Client: The target is 7,8-dihydro-8-oxoguanine triphosphatase from Bacillales.

Target sequence: MLKYTICFIKDKNKLLLLNREKNPNIGMWNGVGGKIEQNETPLECVLREVYEETGITLLDVESGGKVVWKSNRGDSGMYVFIADLPSGTSYNTPFKVEEGILDWKDIDWILDPLNSGIVGNLREYLPKLINGEYNLQHNFTYKDGNMLDYYAEQITEEEVHFN

Starting minibinder: DDDDDDEELAEELVEQFEEAVKRLKKSGSLTKEAVSALIERGLEKFEDRKKAAKLYRQFIRIYLRIKQ

Predicted structure:
């Protein structure tokens, strides 16, 4: 069981990202998420974390696969979710929360090769996620903080739907 | 005392939410819009988002169980 969840909330051509003021990834933009609690499913976790960090009450999220990483400093991973901002909802940003700063970011800005402000693995897996490729496990290998390898592999529908 | 009152309120809201969702399902009216409205009404009783998040998780568990 992976330890974390992450969610990308979409409104048209923008994703809601959080620039964290706390570990991990202080000062970098990433999706909203957190650690799965005891006796909590990944789906329950992501819905709770999204509400806790943004105030948005989602009922409709898509399972977007898994991101896993191996490193000489330890292995971990997260369940990925994507959702549309609910119809009729307006969510104004930038917005300061306890965890950092929330802001709507253009997908073109996020994926710009010159952008150094996003969490490093996001540039690799996000294009597939946005394209609707939800049945993937994204595998990363790191050594001393440096990304050595990335590959995606097909996973079964059962492995994608986290019950 | 305030924490005890919040726990009692949360328990009451959970019971009311479960009953309401069951009624919606029985009548064929279990829609995301109706459930969202019930959730928002319950959560607005709490200003502390961390307490409301615990209630939200309970609402979600009930909804997912009954929806199936």
């Amino acid at each position: 069981m992976l330890k974390y969840t992450i969610c990308f909330i979409k409104d048209k051509n923008k994703l809601l990202l959080l620039n964290r003021e706390k570990n991990p990834n202080i000062g970098m933009w990433n999706g909203v998420g957190g650690k799965i609690e005891q006796n909590e499913t990944p789906l329950e976790c992501v819905l709770r974390e999204v509400y806790e960090e943004t105030g948005i009450t989602l009922l409709d999220v898509e399972s977007g696969g898994k991101v896993v990483w191996k490193s000489n400093r330890g292995d971990s991973g997260m369940y990925v979710f994507i959702a549309d901002l609910p119809s009729g909802t307006s969510y104004n940003t930038p917005f300061k929360v306890e965890e950092g700063i929330l802001d709507w970011k253009d997908i073109d800005w996020i994926l710009d090769p010159l952008n150094s402000g996003i969490v490093g693995n996001l540039r690799e897996y996000l294009p597939k996620l946005i394209n609707g490729e939800y049945n993937l496990q994204h595998n990363f290998t790191y050594k001393d903080g440096n990304m050595l390898d990335y590959y995606a592999e097909q996973i079964t529908e059962e492995e994608v739907h986290f019950n | 005392d305030d924490d005890d009152d919040d726990e009692e309120l949360a328990e009451e809201l959970v019971e009311q939410f479960e009953e309401a969702v069951k009624r919606l399902k029985k009548s064929g009216s279990l829609t995301k819009e109706a459930v969202s409205a019930l959730i928002e009404r319950g959560l607005e009783k709490f200003e502390d988002r961390k307490k409301a998040a615990k209630l939200y998780r309970q609402f979600i568990r009930i909804y997912l169980r009954i929806k199936q």

Consultant: Every structure and binding outcome here is a prediction from a modeled interface, with nothing measured.

Client: The first trial makes I39->M + K54->R + Y56->F in the binder. What happens?

Consultant: Predicted affinity increases, and this becomes the parent sequence. M39 rests against target L59, which isoleucine only grazes. F56 gives up a hydrogen bond to the target's L58 backbone but stays among its L47, R48, Y51 and T57, a largely nonpolar setting that may suit a plain ring. Binder S36 gains a hydrogen bond to target T57, while position 54 makes no lasting contact either way.

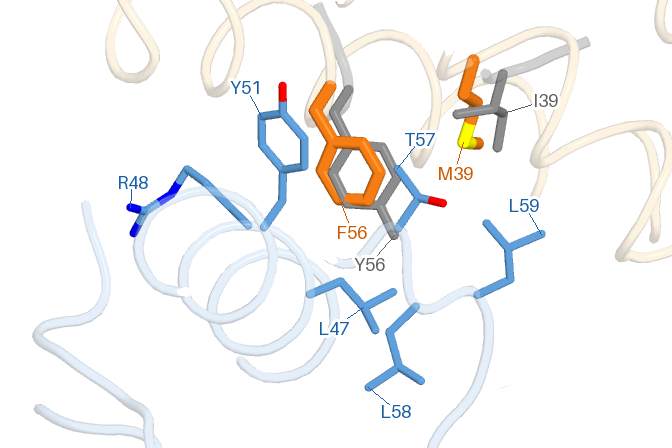
Y56->F and I39->M, with old side chains gray, new ones orange, and target residues including L47, Y51 and L59 blue. Dashes in these pictures mark polar contacts in a single prediction; the text counts only contacts that most of the models share.

Client: What about S36->L + R49->K + R61->S?

Consultant: Predicted affinity decreases sharply. K49 loses arginine's contacts with target Y51 and E52. S61 hydrogen-bonds to target E44 but loses the salt bridge there and the bond to the target's N39 backbone. L36 trades its hydrogen bond to target T57 for packing. Any of these could contribute.

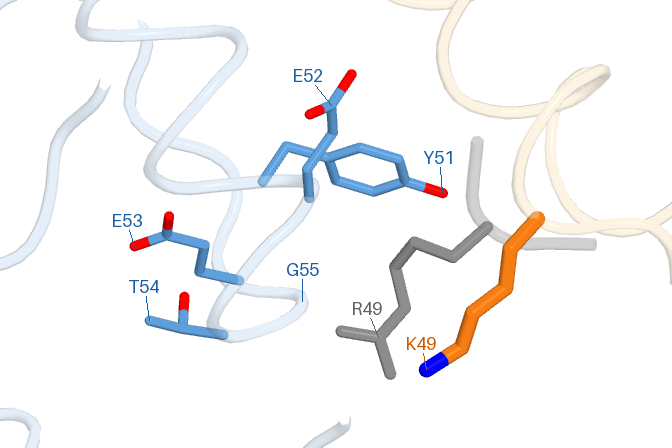
R49->K beside target Y51 and E52.

Client: And L43->Y + A52->L + R61->H?

Consultant: There is a large decrease in predicted affinity. Y43 still meets target Y51, but L52 hardly does, suggesting that the spot suits something small. H61, shorter than arginine and mostly uncharged, manages only a hydrogen bond to target E44.

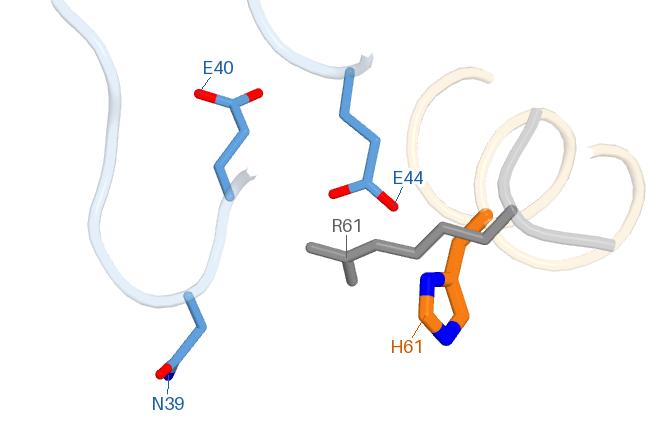
R61->H near target N39, E40 and E44.

Client: How does R49->F + Y63->W + L64->G fare?

Consultant: Predicted affinity decreases. F49 lies against target G55 instead of Y51 and E52, and its ring cannot supply arginine's hydrogen bond. G64 has no side chain to reach target L43, and W63 loses a faint contact with target L59.

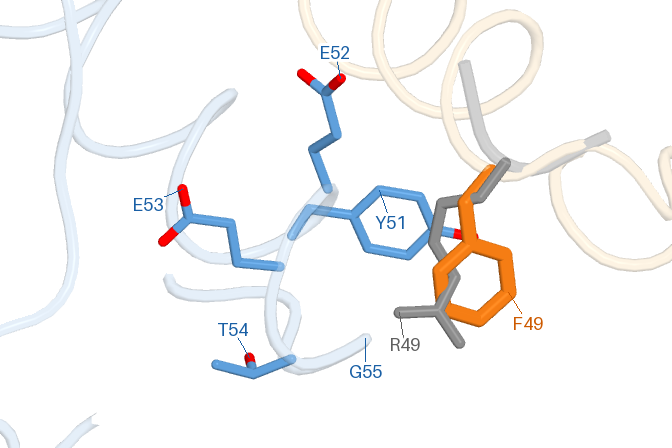
R49->F with target Y51, E52 and G55.

Client: What does F56->H + R57->L do?

Consultant: It decreases predicted affinity greatly. Of phenylalanine's target partners, the more polar H56 keeps only Y51. L57 cannot form arginine's salt bridges to target E37 and E40. Packing and charge pairing are lost together, so their costs cannot be separated.

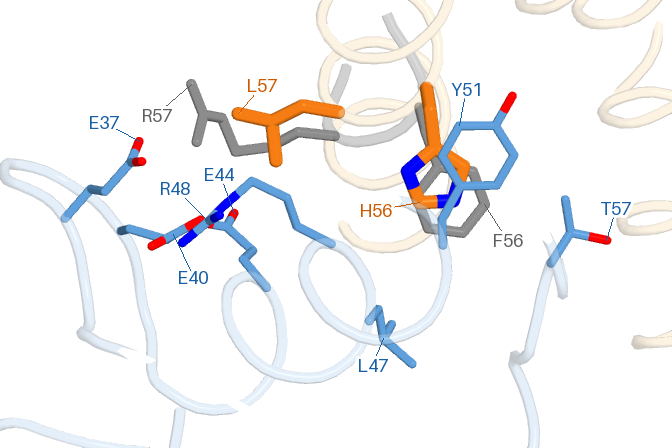
F56->H and R57->L among target E37, E40, L47, R48 and Y51.

Client: What comes of S36->A + L43->A + R57->L?

Consultant: Predicted affinity is about unchanged, and the parent sequence stays. A36 touches target T57, while A43 scarcely reaches target Y51. L57 again loses its salt bridges, but here lies against target E44 and R48, and binder R54 pairs with target E37, which may compensate.

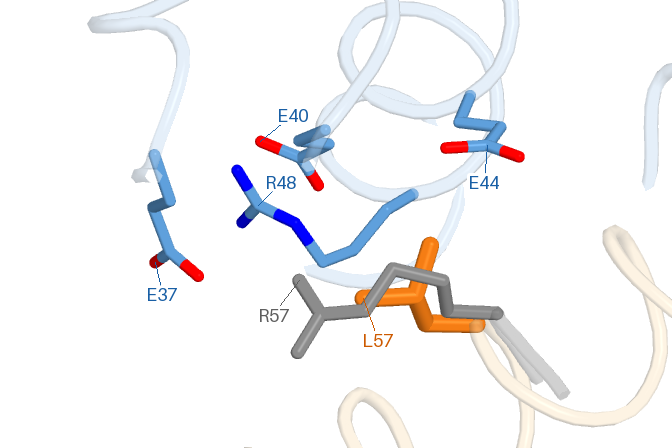
R57->L with target E37, E40, E44 and R48.

Client: How about L43->F + R57->H?

Consultant: Predicted affinity decreases steeply. F43 keeps contact with target Y51. H57 hydrogen-bonds to target E40 but forms neither salt bridge, and binder S36 loses its bond to target T57. Uncompensated loss of charge may be responsible, as may the added bulk at 43.

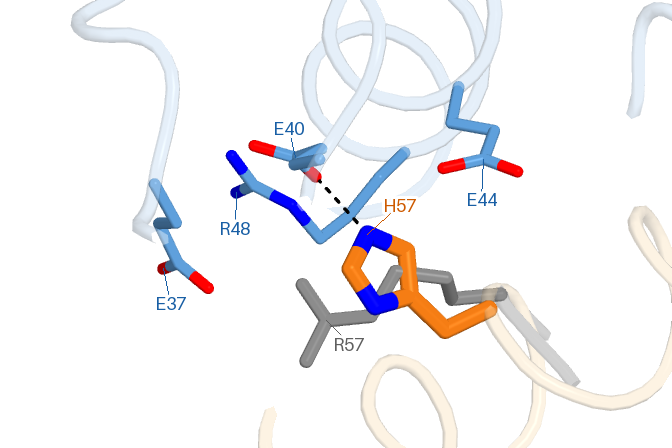
R57->H near target E37 and E40.

Client: And E33->Q + A53->V + Y63->F?

Consultant: Predicted affinity holds roughly level, so these are not carried forward. V53 adds target R48 to alanine's partners, Y51 and E52, while binder R57 and R61 lose some packing. Position 33 remains out of steady contact, and F63 only brushes target L59, as tyrosine does.

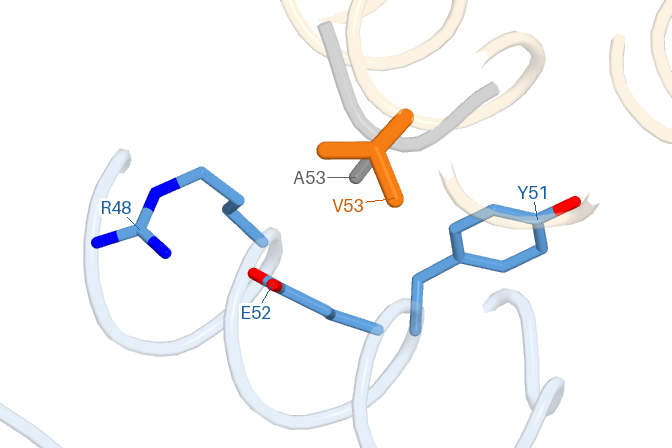
A53->V against target R48, Y51 and E52.

Client: What follows from E40->Q + R57->F + R61->K?

Consultant: A large decrease in predicted affinity. Q40 keeps the hydrogen bond to target T57, though not the packing, and K61 reproduces arginine's contacts. F57 lies against target E40 and R48 without any salt bridge. That lost charge is a plausible cause, but the trial does not isolate it.

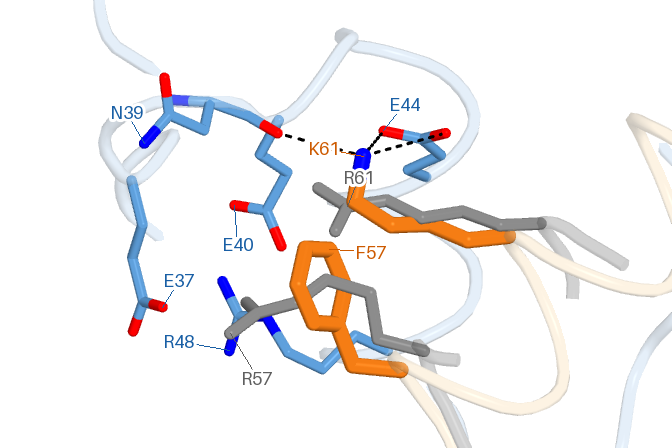
R57->F and R61->K with target E37, N39, E40 and E44.

Client: Does V21->A + K32->N change anything?

Consultant: Predicted affinity stays much the same, and the parent sequence is retained. Position 21 has no steady target contact. N32 loses the salt bridge to target D60 and most of its packing there and on L59, so that pairing appears dispensable, as exposed salt bridges often are.

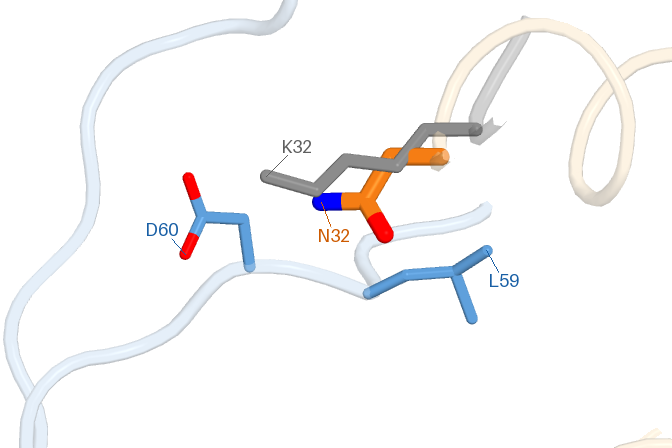
K32->N beside target L59 and D60.

Client: What about M39->W + E40->P + L43->K?

Consultant: Predicted affinity decreases. W39 shifts from target L59 to Y51 and T57. P40 loses the hydrogen bond to target T57 and may distort the binder's second helix. K43 still meets target Y51, but binder R49 and A52 no longer do. New salt bridges, including R49 to target E98 and E99, apparently cannot make up the difference.

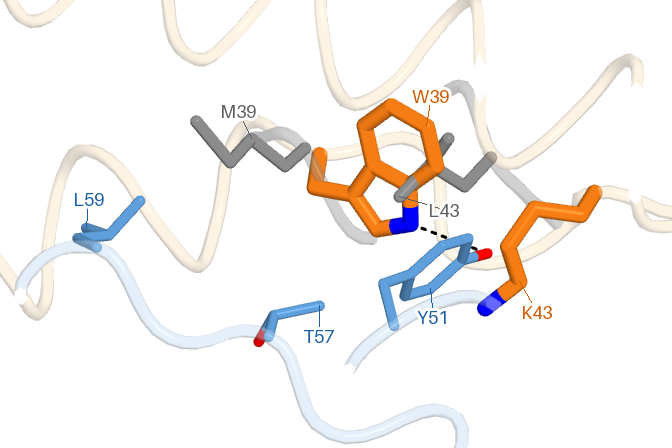
M39->W and L43->K near target Y51, T57 and L59.

Client: How does E40->R + R61->H turn out?

Consultant: This pair decreases predicted affinity. Despite its reversed charge, R40 keeps both the hydrogen bond and the packing with target T57. Suspicion therefore falls on H61, which lacks arginine's salt bridge to target E44 and its bond to the target's N39 backbone.

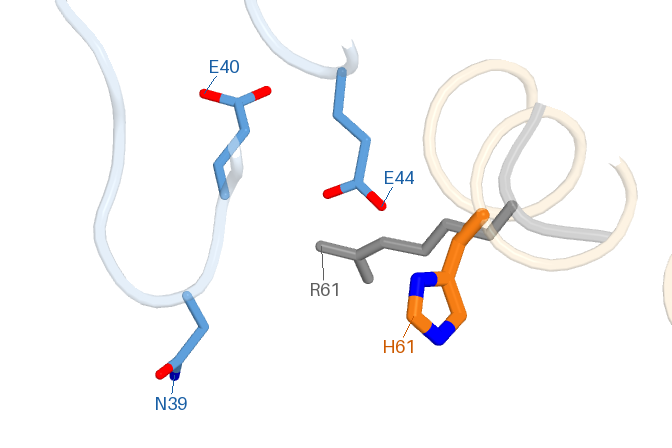
R61->H alongside target N39 and E44.

Client: And L43->A + Y63->K?

Consultant: Predicted affinity decreases sharply, and no reliable bound arrangement emerges, so there are no new contacts to explain it. In the parent sequence, binder L43 leans on target Y51 and Y63 skims target L59. Since A43 is tolerated in an earlier combination, the lysine or this particular pairing may be at fault.

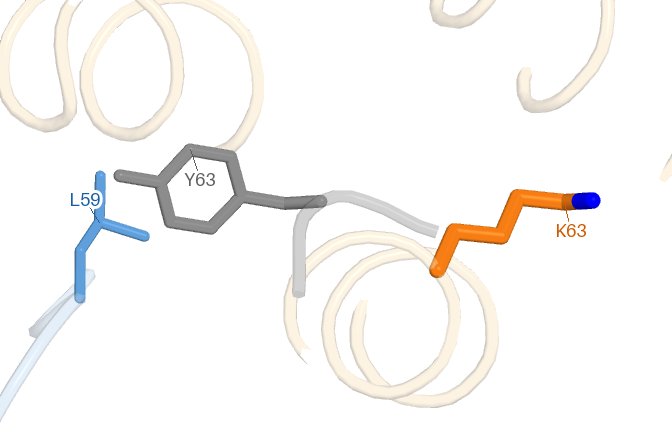
Y63->K near target L59, with the variant overlaid on the parent sequence's pose.

Client: What happens with V35->P + L64->V?

Consultant: The result is a decrease in predicted affinity. P35 loses contact with target L59, and the shorter V64 no longer reaches target L43. Both remove hydrophobic packing, and proline may also unsettle the second helix, where neighboring S36 loses its bond to target T57.

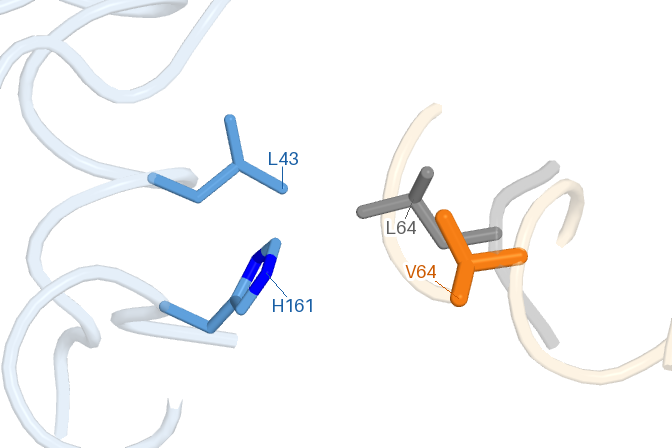
L64->V with target L43 and H161.

Client: How about K32->Q + F56->Y?

Consultant: Predicted affinity decreases greatly. Q32 keeps its packing but loses the salt bridge to target D60. Y56 keeps the ring's contacts and regains the bond to the target's L58 backbone, so contacts alone explain little. Because losing that salt bridge is tolerated with N32, I suspect the hydroxyl, which may cost more to strip of water than its bond repays.

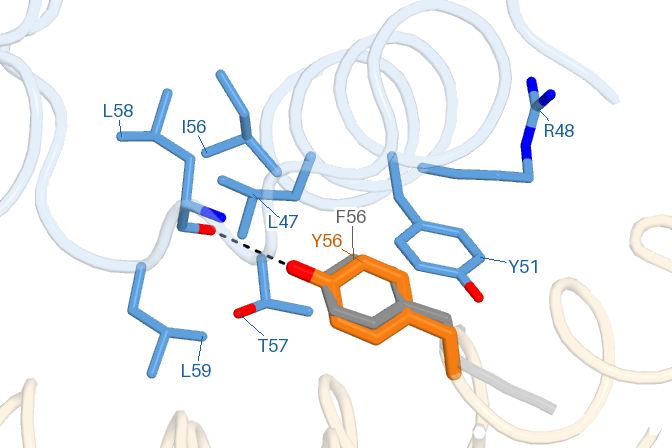
F56->Y among target L47, R48, Y51, T57 and L58.

Client: What does E40->L + A53->Y + F56->Q give?

Consultant: A steep decrease in predicted affinity, with the binder's placement too uncertain to read contacts. Judging from the parent sequence, L40 cannot hydrogen-bond to target T57, Y53 may crowd target Y51 and E52, and Q56 removes the central aromatic ring.

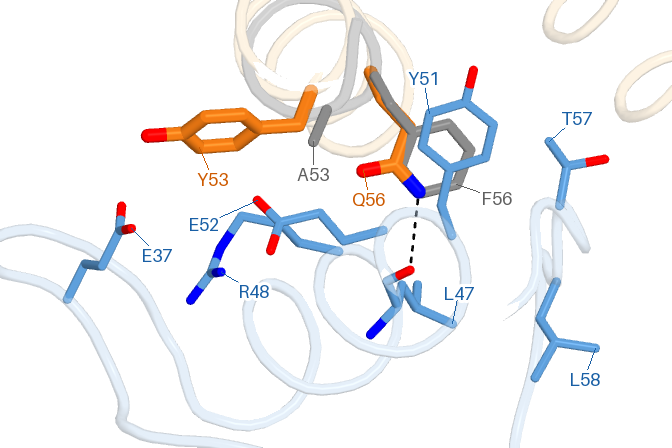
F56->Q and A53->Y with target L47, R48, Y51 and E52.

Client: And Q58->R + I60->L?

Consultant: Predicted affinity increases, making this the new parent sequence. L60 keeps target L47 and also reaches E44, perhaps because leucine branches farther from the backbone. R58 has no lasting contact, though its charge may suit this acidic surface. Binder R49 leaves target Y51 and gains salt bridges to E98 and E99, while binder L64 loses target L43. Neither replacement can be credited alone.

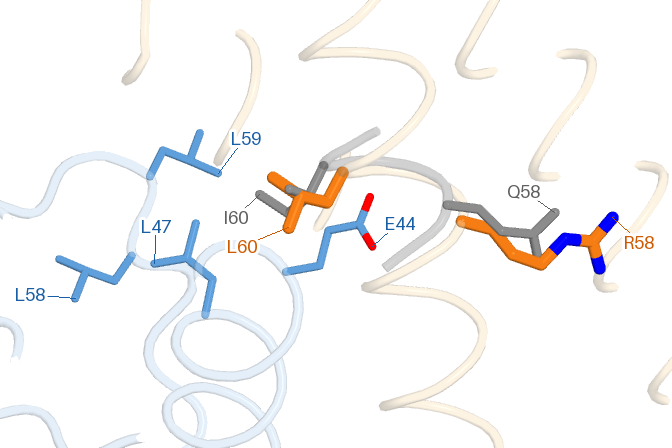
I60->L and Q58->R with target E44, L47, L58 and L59.

Client: How does K32->N + L43->I + R49->S compare?

Consultant: Predicted affinity decreases by a wide margin. N32 swaps the salt bridge to target D60 for a hydrogen bond, and I43 stays on target Y51. S49 loses salt bridges to target E52, E98 and E99, probably the main cost, although binder A52, A53 and R57 also lose packing.

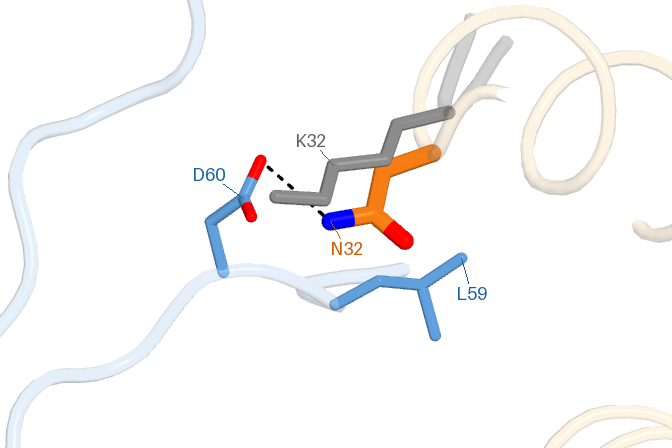
K32->N next to target L59 and D60.

Client: What about L43->M + K50->V + R61->A?

Consultant: Here predicted affinity decreases sharply. M43 still meets target Y51, and V50 loses only a glancing contact with target E52. A61 forfeits the bonds to target N39 and E44, a likely cause, and binder R49 also lets go of target E98 and E99.

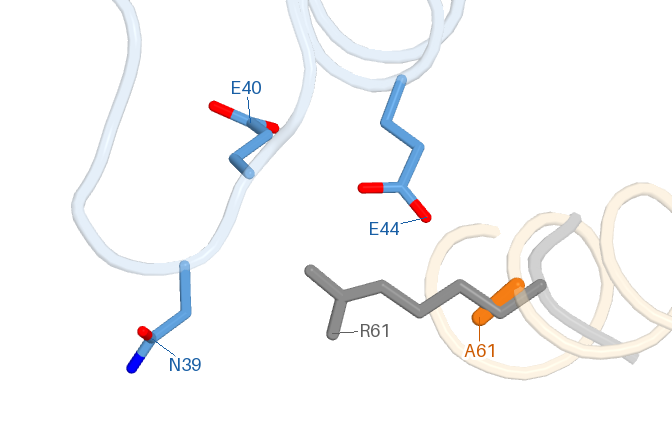
R61->A near target N39, E40 and E44.

Client: Which design comes out best overall?

Consultant: The one carrying I39->M + K54->R + Y56->F + Q58->R + I60->L. Its predicted affinity is far above the starting design's, and its interface is modeled with confidence.

Final sequence: DDDDDDEELAEELVEQFEEAVKRLKKSGSLTKEAVSALMERGLEKFEDRKKAARLFRRFLRIYLRIKQ

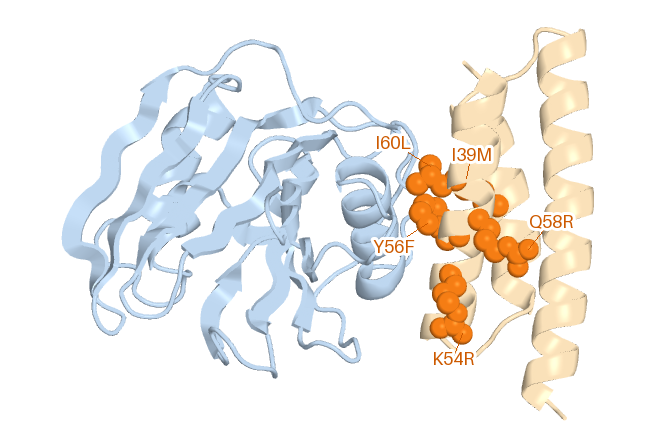
The final complex, with the target pale blue, the binder pale orange, and side chains that differ from the start as orange spheres.

Client: So what does this target want from a binder?

Consultant: The predictions favor a nonpolar center flanked by positive charge. On the binder's third helix, F56 sits among target L47, R48, Y51 and T57, with L60 against target E44 and L47. Small residues at binder 52 and 53 fit against target Y51 and E52, with valine tolerated at 53.

Around that center, they favor long, positive side chains: R49 for target E52, E98 and E99, R57 for target E37 and E40, and R61 for target E44 and the N39 backbone. Every trial replacing R49 or R61 decreases predicted affinity, even with lysine, though always alongside other replacements. Losing R57 is tolerated only where binder R54 takes over target E37.

On the second helix, the favored design places hydrophobic V35 and M39 on target L59, binder L43 on target Y51, and the binder's S36 and E40 in hydrogen bonds with target T57. Binder positions 32, 36 and 43 show some latitude, depending on what changes with them.

The predictions argue against polar groups at binder 56, apparently even tyrosine's hydroxyl, prolines in the second helix, bulky residues at 52 or 53, and removing the flanking arginines without compensation. All of this is inferred from combined replacements, so it is firmest where several trials agree.